An antibody Fv against bacterial thioredoxin

The target was bacterial thioredoxin: MEVKVHDGNFETEVLDASIPVLVDFYADWCGPCKMMAPAIGELAEEYEGRVKVCKCNVDESMNTAMRYRVQSIPMLCIFKNGEVVFSTVGVTGKEELAARMDAAL

The starting heavy and light chains, each numbered sequentially, were: VH: EVQLQQSGPELVKPGASVKISCKASGYTFTYYAINWVKQSHGKSLEWIGDIFVLKDITSYNQKFKARATLTVDKSSSTAYMELRSLTSEDSAVYYCVKSLVFTSDGFINYVWGTGTTVTVSS VL: DIVMTQSPASLAVSLGQRATISCRASKSLGDVVENEIHWYQQKPGQPPKLLIYLASKLASGVPVRFSGSGSGTDFTLNIHPVEEEDVATYYCQHDFVETVTFGSGTKLEIK

Computed backbone of the complex, before any changes:
């Protein structure tokens, strides 16, 4: 459901995707990231086929994390046609994320 | 106390290069990024690029990518910015700036260095 | 490329009154909530000092008379009440995922 992305597949899975992509930048030690995880999982199911939901562990994907200037996590980005159209830093509620995913459709 | 002490003023000729140092103290140098910013007199600030110290991962503003090189010396806690092929348009104050990498609290902080004045004159 | 349009270029405000400084980002799309805007104060001969981060969060040691608001493309720094020590140039910064862009600055003076 959720797609794991990293330095090796980020271009293919996110930048080259034909539908909008939500990317959740996280780390295993990040408590607030864990708080959001259930909502991200629900959105991945609800938006299957319409918005692709990806997870990027910054400890395993440092080149990608630095490219997108990930400083504080969680950081959420929506990509459309290879460009970032929305980004936010910090815990973000399911309803707000859904609204932003809808806006990217 | 976090401090970023930069090298002294530089007077250089057009076409030359300059290499500016930024000595960090008061924190664990390798855990953070160092950004470089140009400020022309009476003008806005321009980001040159950054370097994640631990992994030597660099990013550059496309405007500067052909002429700037960011490096670090981890053993001396010093960051460097080299700018090549200087013109009078490069006369400015250059700052190094410490930024965070991968915090978990929505916290962002920038600590600015003392600044280095570069004057390009014939 | 992101352009940060900052206004006004200069502002004269009486002591005790409100100063309002605006910053607009060229790349935001519609009602997108972006909170990666930071505000700096710079006095002559000094490096910039962080005032507000992530649009509205007050940096450590900064007086509560500084506040930030806004989302998407339009952001505001407010200083109320303005004090003599606030004479400085103020910059917004957009830390937009792939690059960092600064506004052109607003010079605040006491009239």
């Amino acid at each position: 459901m959720e797609v794991k992305v990293h330095d090796g597949n980020f271009e293919t899975e996110v930048l080259d995707a034909s539908i909008p992509v939500l990317v959740d930048f996280y780390a295993d030690w990040c408590g607030p990231c864990k708080m959001m995880a259930p909502a991200i999982g629900e959105l991945a199911e609800e938006y299957e086929g319409r918005v692709k939901v990806c997870k990027c562990n910054v400890d395993e994907s440092m080149n990608t994390a630095m490219r997108y200037r990930v400083q504080s996590i969680p950081m959420l980005c929506i990509f459309k046609n290879g460009e970032v159209v929305f980004s936010t830093v910090g815990v973000t509620g399911k309803e707000e994320l859904a609204a932003r995913m809808d806006a990217a459709l | 106390e976090v401090q970023l002490q930069q090298s002294g003023p530089e007077l250089v000729k057009p076409g030359a290069s300059v290499k500016i140092s930024c000595k960090a103290s008061g924190y664990t140098f390798t855990y953070y990024a160092i950004n470089w910013v140009k400020q022309s007199h009476g003008k806005s600030l321009e980001w040159i690029g950054d370097i994640f110290v631990l992994k030597d991962i660099t990013s550059y503003n496309q405007k500067f990518k052909a002429r700037a090189t960011l490096t670090v010396d981890k053993s001396s806690s010093t960051a460097y910015m080299e700018l090549r092929s200087l013109t009078s348009e490069d006369s400015a104050v250059y700052y190094c700036v410490k930024s965070l990498v991968f915090t978990s609290d929505g916290f962002i902080n920038y600590v600015w260095g003392t600044g280095t004045t570069v004057t390009v004159s014939s | 490329d992101i352009v940060m349009t900052q206004s006004p270029a200069s502002l004269a405000v009486s002591l005790g009154q409100r100063a309002t400084i605006s910053c607009r980002a060229s790349k935001s799309l519609g009602d997108v909530v972006e909170n990666e805007i930071h505000w700096y104060q710079q006095k002559p001969g000094q490096p910039p000092k962080l005032l507000i981060y992530l649009a509205s969060k007050l940096a450590s040691g900064v007086p509560v008379r500084f506040s930030g608001s806004g989302s998407g493309t339009d952001f505001t720094l407010n200083i109320h009440p303005v004090e003599e020590e606030d004479v400085a140039t103020y910059y917004c910064q957009h830390d937009f995922v792939e690059t960092v862009t600064f506004g052109s600055g607003t010079k605040l003076e006491i009239k």

Every structure and binding effect described here came from computation, and none was measured.

In the first trial, under heavy asparagine 35 to histidine, heavy phenylalanine 52 to methionine and light valine 32 to tyrosine, predicted binding was far worse. Heavy Asn35 had grazed target Arg69, heavy Phe52 had rested on target Met66, and light Val32 on target Phe86. The variant had no reliable pose, so no single mutation could be blamed, and the starting design remained the current lead.

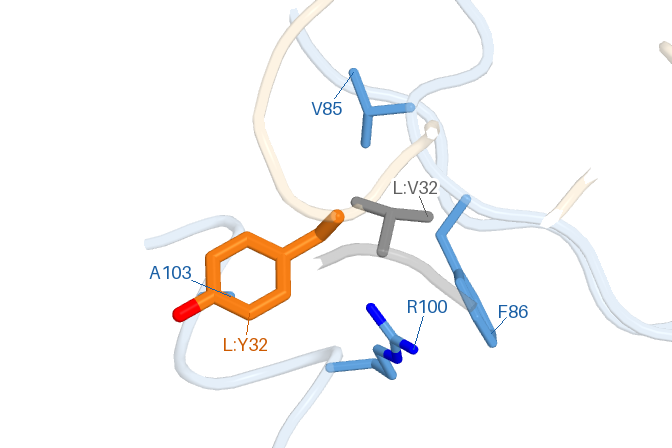
Light valine 32 to tyrosine near target Val85 and Phe86, with the old side chain gray, the new one orange and target residues blue. The close-ups each come from a single predicted structure, whose polar contacts are dashed; a bond that most other predictions lack is treated as absent in the text.

When heavy phenylalanine 102 to arginine and heavy serine 104 to glutamate were applied, predicted binding went down sharply. Heavy Phe102 had nestled against target Trp29, Val58, Ala65 and Val70, while heavy Ser104 skimmed target Trp29, Cys30 and Pro32. No dependable pose emerged, perhaps because charges suited this greasy surface poorly.

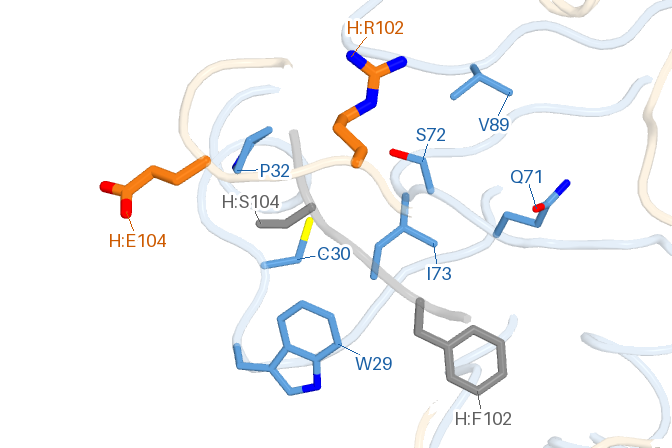
Heavy phenylalanine 102 to arginine and serine 104 to glutamate, overlaid on the earlier pose near target Trp29, Pro32 and Gln71.

The binder was next altered by heavy isoleucine 108 to proline and light leucine 54 to phenylalanine. Its modelled grip loosened greatly. Light Phe54 still lay against target Val89, but light Glu36 lost its packing there, and heavy Phe102 lost its backbone hydrogen bond to target Gln71. Proline, which only brushed that glutamine, may have distorted the heavy chain's third binding loop, CDR-H3.

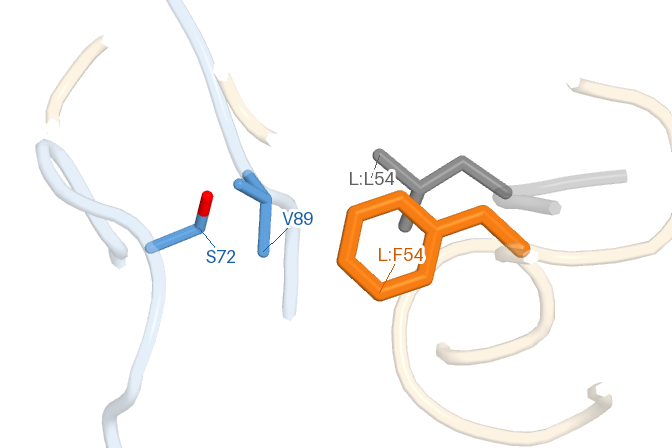
Light leucine 54 to phenylalanine, with target Ser72 and Val89.

Relative to the current lead, heavy phenylalanine 52 to leucine with light phenylalanine 96 to tryptophan made a much poorer predicted binder. The original rings had met target Met66 and, faintly, Val84, respectively. Without a trustworthy new pose, the cause stayed open.

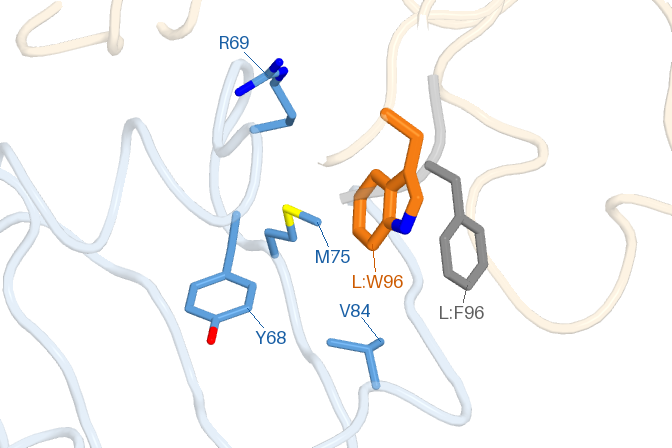
Light phenylalanine 96 to tryptophan, with target Tyr68, Arg69, Met75 and Val84.

Edited by heavy threonine 103 to glutamine, light valine 97 to tryptophan and light glutamate 98 to phenylalanine, the binder was expected to bind less strongly. Heavy Gln103 kept the backbone bonds to target Gln71 and Ile73, and light Trp97 added one to target Tyr68. However, light position 98 traded a salt bridge with target Arg67 for plain packing, and light Val32 left target Phe86. Those losses may have outweighed the gains.

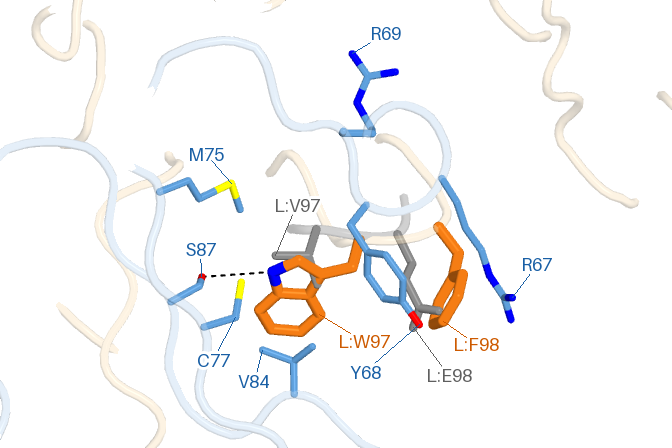
Light valine 97 to tryptophan and glutamate 98 to phenylalanine, with target Arg67, Tyr68 and Val84.

With heavy phenylalanine 102 to leucine, light leucine 29 to tyrosine and light valine 97 to phenylalanine, predicted affinity decreased steeply. Light Leu29 had made no lasting contact, but the other two had supplied hydrophobic packing, light Val97 against target Tyr68 and Val84. The variant could not be placed confidently, leaving their separate effects unknown.

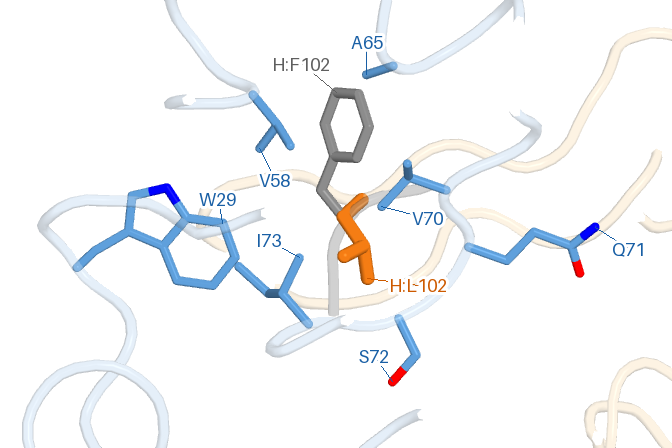
Heavy phenylalanine 102 to leucine, with target Trp29, Val58, Ala65 and Val70.

Under heavy serine 104 to arginine alone, computed binding was far worse, and no convincing pose remained. The serine had sat at the edge of target Trp29, Cys30, Pro32 and Ile73. As with the earlier glutamate, a long, charged side chain probably fitted this nonpolar spot badly.

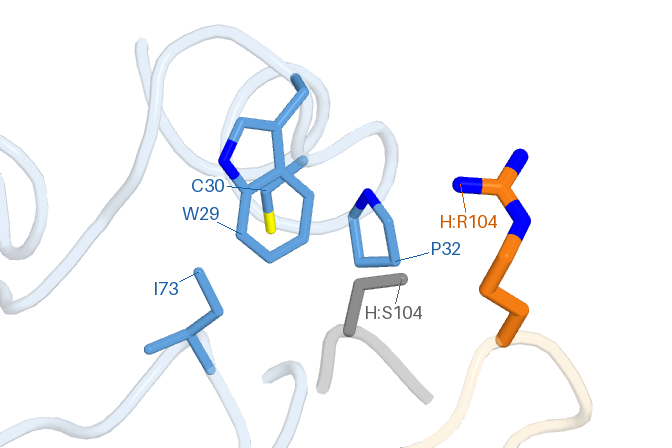
Heavy serine 104 to arginine, overlaid on the earlier pose beside target Trp29, Cys30, Pro32 and Ile73.

When heavy threonine 103 to asparagine, light valine 97 to tryptophan and light glutamate 98 to aspartate were applied, predicted binding dropped a long way. The pose became uncertain. Light Trp97 had allowed a pose before, so suspicion fell on its companions: the shorter aspartate might not reach target Arg67, and asparagine might disturb the backbone pairing with target Gln71 and Ile73.

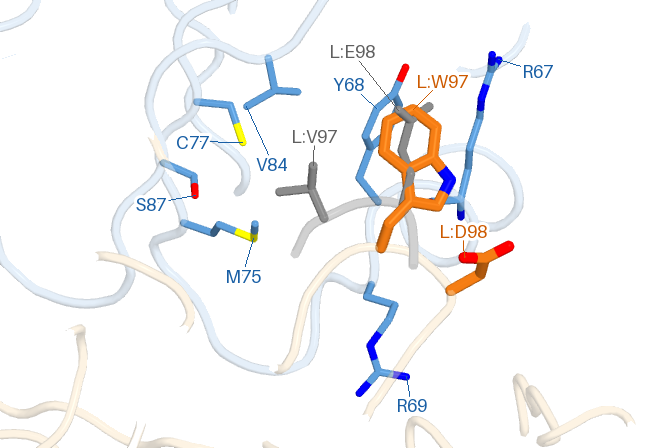
Light valine 97 to tryptophan and glutamate 98 to aspartate, with target Arg67, Tyr68 and Val84.

The binder was then altered by heavy leucine 100 to aspartate and heavy phenylalanine 107 to threonine. Its predicted grip tightened, and this became the current lead. Neither new residue did more than graze the target. The backbone hydrogen bond from heavy position 107 to target Ser72 disappeared, as did a bond from light Asp95 to target Gln71. Meanwhile, heavy Thr103 gained a backbone bond to target Ser72, and heavy Val101 settled against target Met66. The benefit may have come indirectly, from a reseated loop.

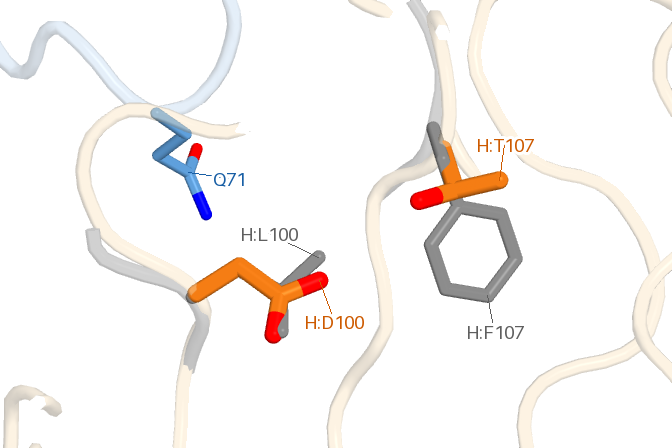
Heavy phenylalanine 107 to threonine and leucine 100 to aspartate, with target Gln71.

Relative to that lead, heavy serine 99 to arginine, heavy serine 104 to valine and light glutamate 36 to arginine made a better predicted binder, and all three were carried forward. Heavy Arg99 now leaned on target Gln71. Heavy Val104 covered target Trp29 and Pro32, where serine had come to rest on Trp29 and Cys30, and a compact nonpolar group plausibly suited that patch. Light position 36 exchanged its hydrogen bond to target Ser87 for one to the backbone of target Arg69, despite the like charges, and added packing on target Met75. The credit could not be divided.

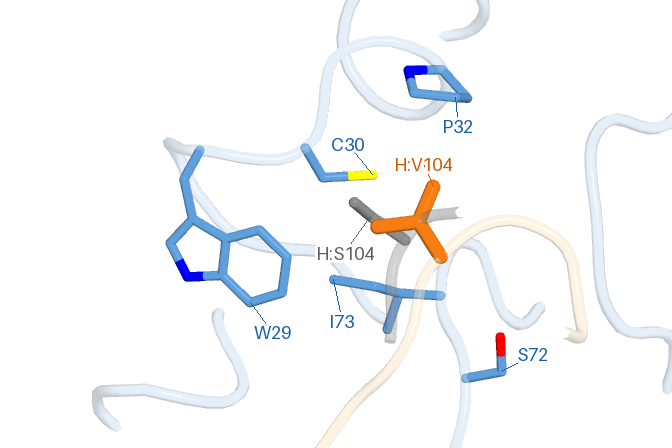
Heavy serine 104 to valine, with target Trp29, Cys30 and Pro32.

Edited by heavy phenylalanine 102 to threonine, the new lead was expected to bind far less strongly. No credible pose survived this single mutation. A small polar side chain presumably could not replace a ring spanning target Trp29, Val58, Ala65, Val70 and Gln71.

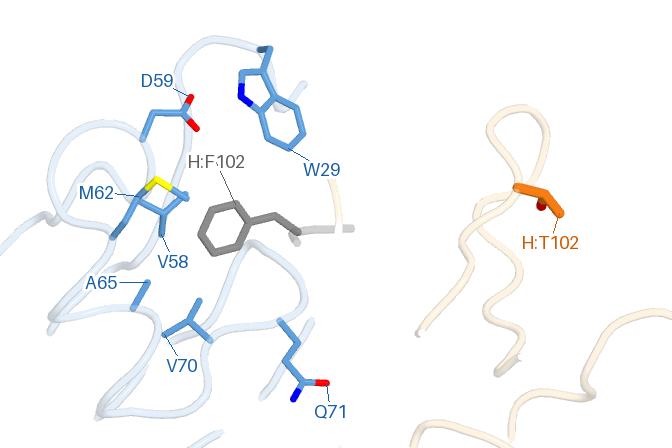
Heavy phenylalanine 102 to threonine, overlaid on the earlier pose among target Trp29, Val58, Ala65 and Val70.

With heavy aspartate 50 to tyrosine, predicted affinity fell heavily, and the pose was again unresolved. The aspartate had touched target Met66 and formed a salt bridge with target Arg69. Tyrosine removed the charge and added bulk, and either could have been responsible.

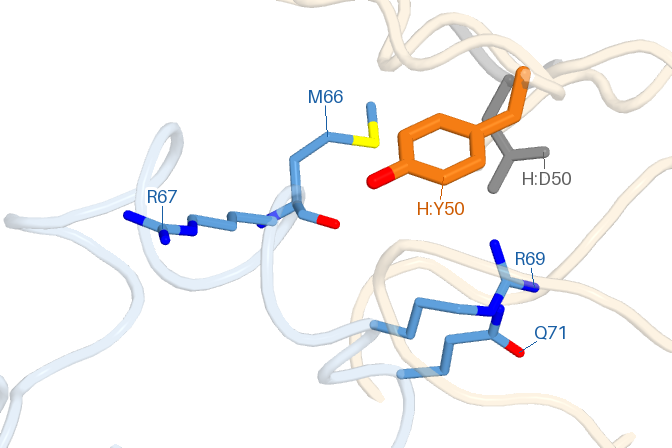
Heavy aspartate 50 to tyrosine, overlaid on the earlier pose near target Met66 and Arg69.

Under heavy phenylalanine 102 to leucine and light valine 32 to isoleucine, modelled binding was worse. Light Ile32 firmed up a faint contact with target Phe86. Heavy Leu102 kept most of the ring's partners and reached target Ser72 and Ile73, but lost Ala65. Leucine may have filled the site less well, although it was never tried alone.

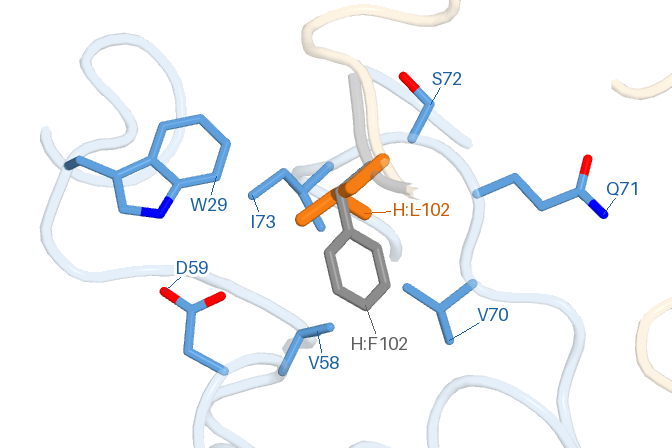
Heavy phenylalanine 102 to leucine, with target Trp29, Val58, Val70 and Ile73.

When heavy valine 101 to threonine was applied, predicted binding went down. Both side chains only skimmed target Met62, Val70 and Gln71, but neighbouring heavy Phe102 lost its packing on that glutamine. Swapping a methyl for a hydroxyl may have nudged the loop, though the contacts explained little.

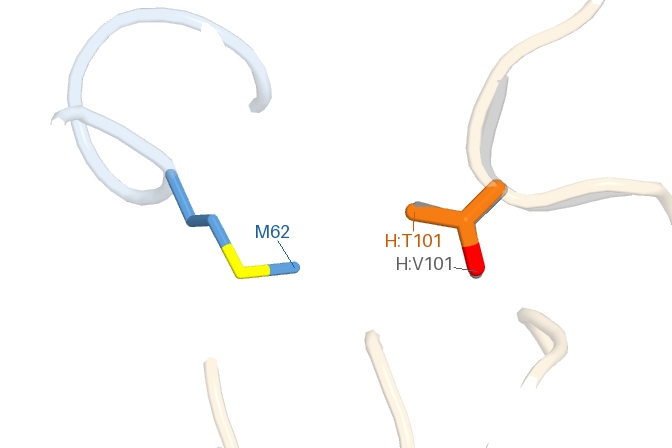
Heavy valine 101 to threonine, with target Met62.

The binder was next altered by heavy glycine 106 to isoleucine. Its computed grip loosened severely. The glycine's backbone hydrogen bond to target Ser72 vanished, along with both bonds from heavy Thr103 to that serine, and new contacts between light Glu98 and target Arg67 did not compensate. The loop probably needed glycine's small size or backbone freedom.

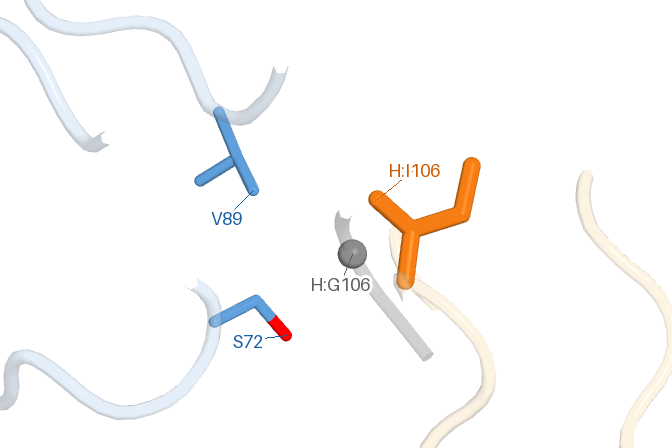
Heavy glycine 106 to isoleucine, with target Ser72 and Val89.

Relative to the current lead, light phenylalanine 96 to aspartate made a better predicted binder, and it was kept. Packing on target Val84 gave way to a hydrogen bond from the aspartate's backbone to target Arg69. Heavy Asp50 also gained a bond to target Gln71, and light Gly30 one to target Arg100, while light Val100 left target Arg69. A small acid may have suited this positively charged neighbourhood better than a ring, though it formed no salt bridge.

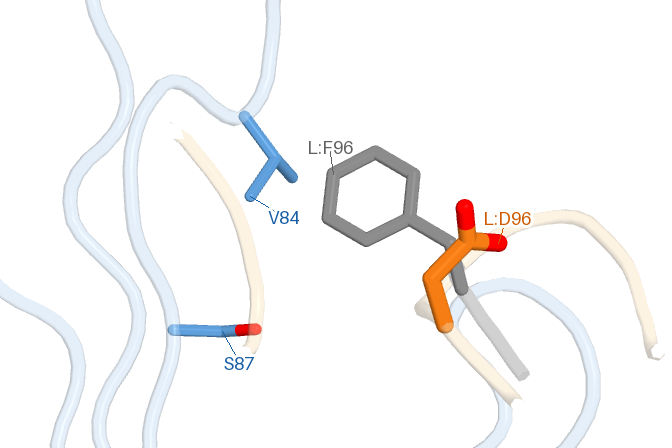
Light phenylalanine 96 to aspartate, with target Val84 and Ser87.

Edited by heavy lysine 55 to leucine, heavy threonine 103 to serine and light aspartate 31 to serine, the binder was expected to bind much less strongly. Heavy Leu55 packed against target Met62, heavy Ser103 kept the backbone pairing with target Gln71 and Ile73, and light Ser31 lost only fleeting contacts. Elsewhere, heavy Asp50 let go of target Met66 and Gln71, and heavy Ile57 of target Asn63. These shifts may have contributed, but did not clearly explain so large a fall.

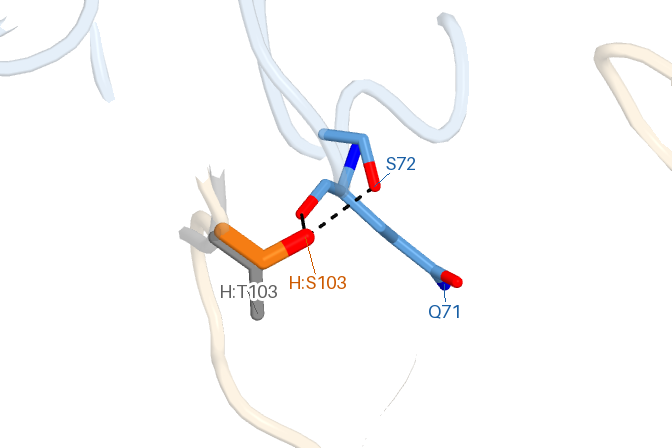
Heavy threonine 103 to serine, with target Gln71 and Ser72.

The best design therefore carried heavy Arg99, Asp100, Val104 and Thr107 with light Arg36 and Asp96. It had a confidently modelled interface and was predicted to bind far better than the start: VH: EVQLQQSGPELVKPGASVKISCKASGYTFTYYAINWVKQSHGKSLEWIGDIFVLKDITSYNQKFKARATLTVDKSSSTAYMELRSLTSEDSAVYYCVKRDVFTVDGTINYVWGTGTTVTVSS VL: DIVMTQSPASLAVSLGQRATISCRASKSLGDVVENRIHWYQQKPGQPPKLLIYLASKLASGVPVRFSGSGSGTDFTLNIHPVEEEDVATYYCQHDDVETVTFGSGTKLEIK

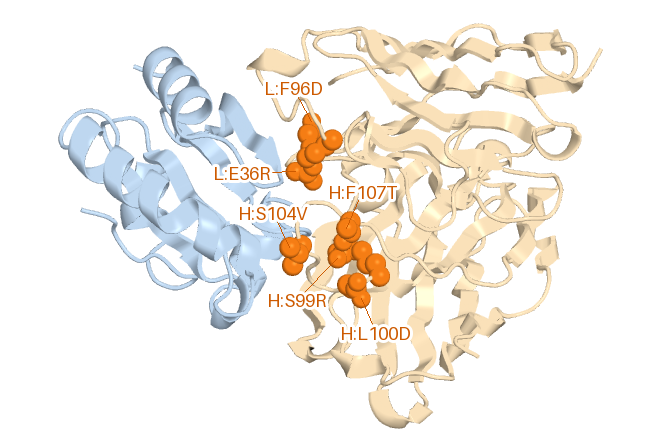
The whole final complex, with the target pale blue, the binder pale orange and side chains that differ from the start as orange spheres.

For this target, the predictions favored a CDR-H3 with phenylalanine at heavy 102 against target Trp29, Val58, Ala65 and Val70, and a compact residue such as valine at heavy 104 beside target Trp29 and Pro32. Heavy Thr103, Asp105 and Gly106 bonded to target Gln71 through Ile73, largely by their backbones, with valine preferred over threonine at heavy 101.

Around target Arg69, the predictions favored aspartate at heavy 50 and light 96, while heavy Phe52 and Ile57 covered target Met62 and Met66. The arginines at heavy 99 and light 36, like heavy Asp100 and Thr107, had support only in combination. The changes to avoid, by these predictions, were shrinking heavy Phe102, putting a long, charged side chain at heavy 104, adding bulk at heavy 106 and giving up the salt bridge from heavy Asp50.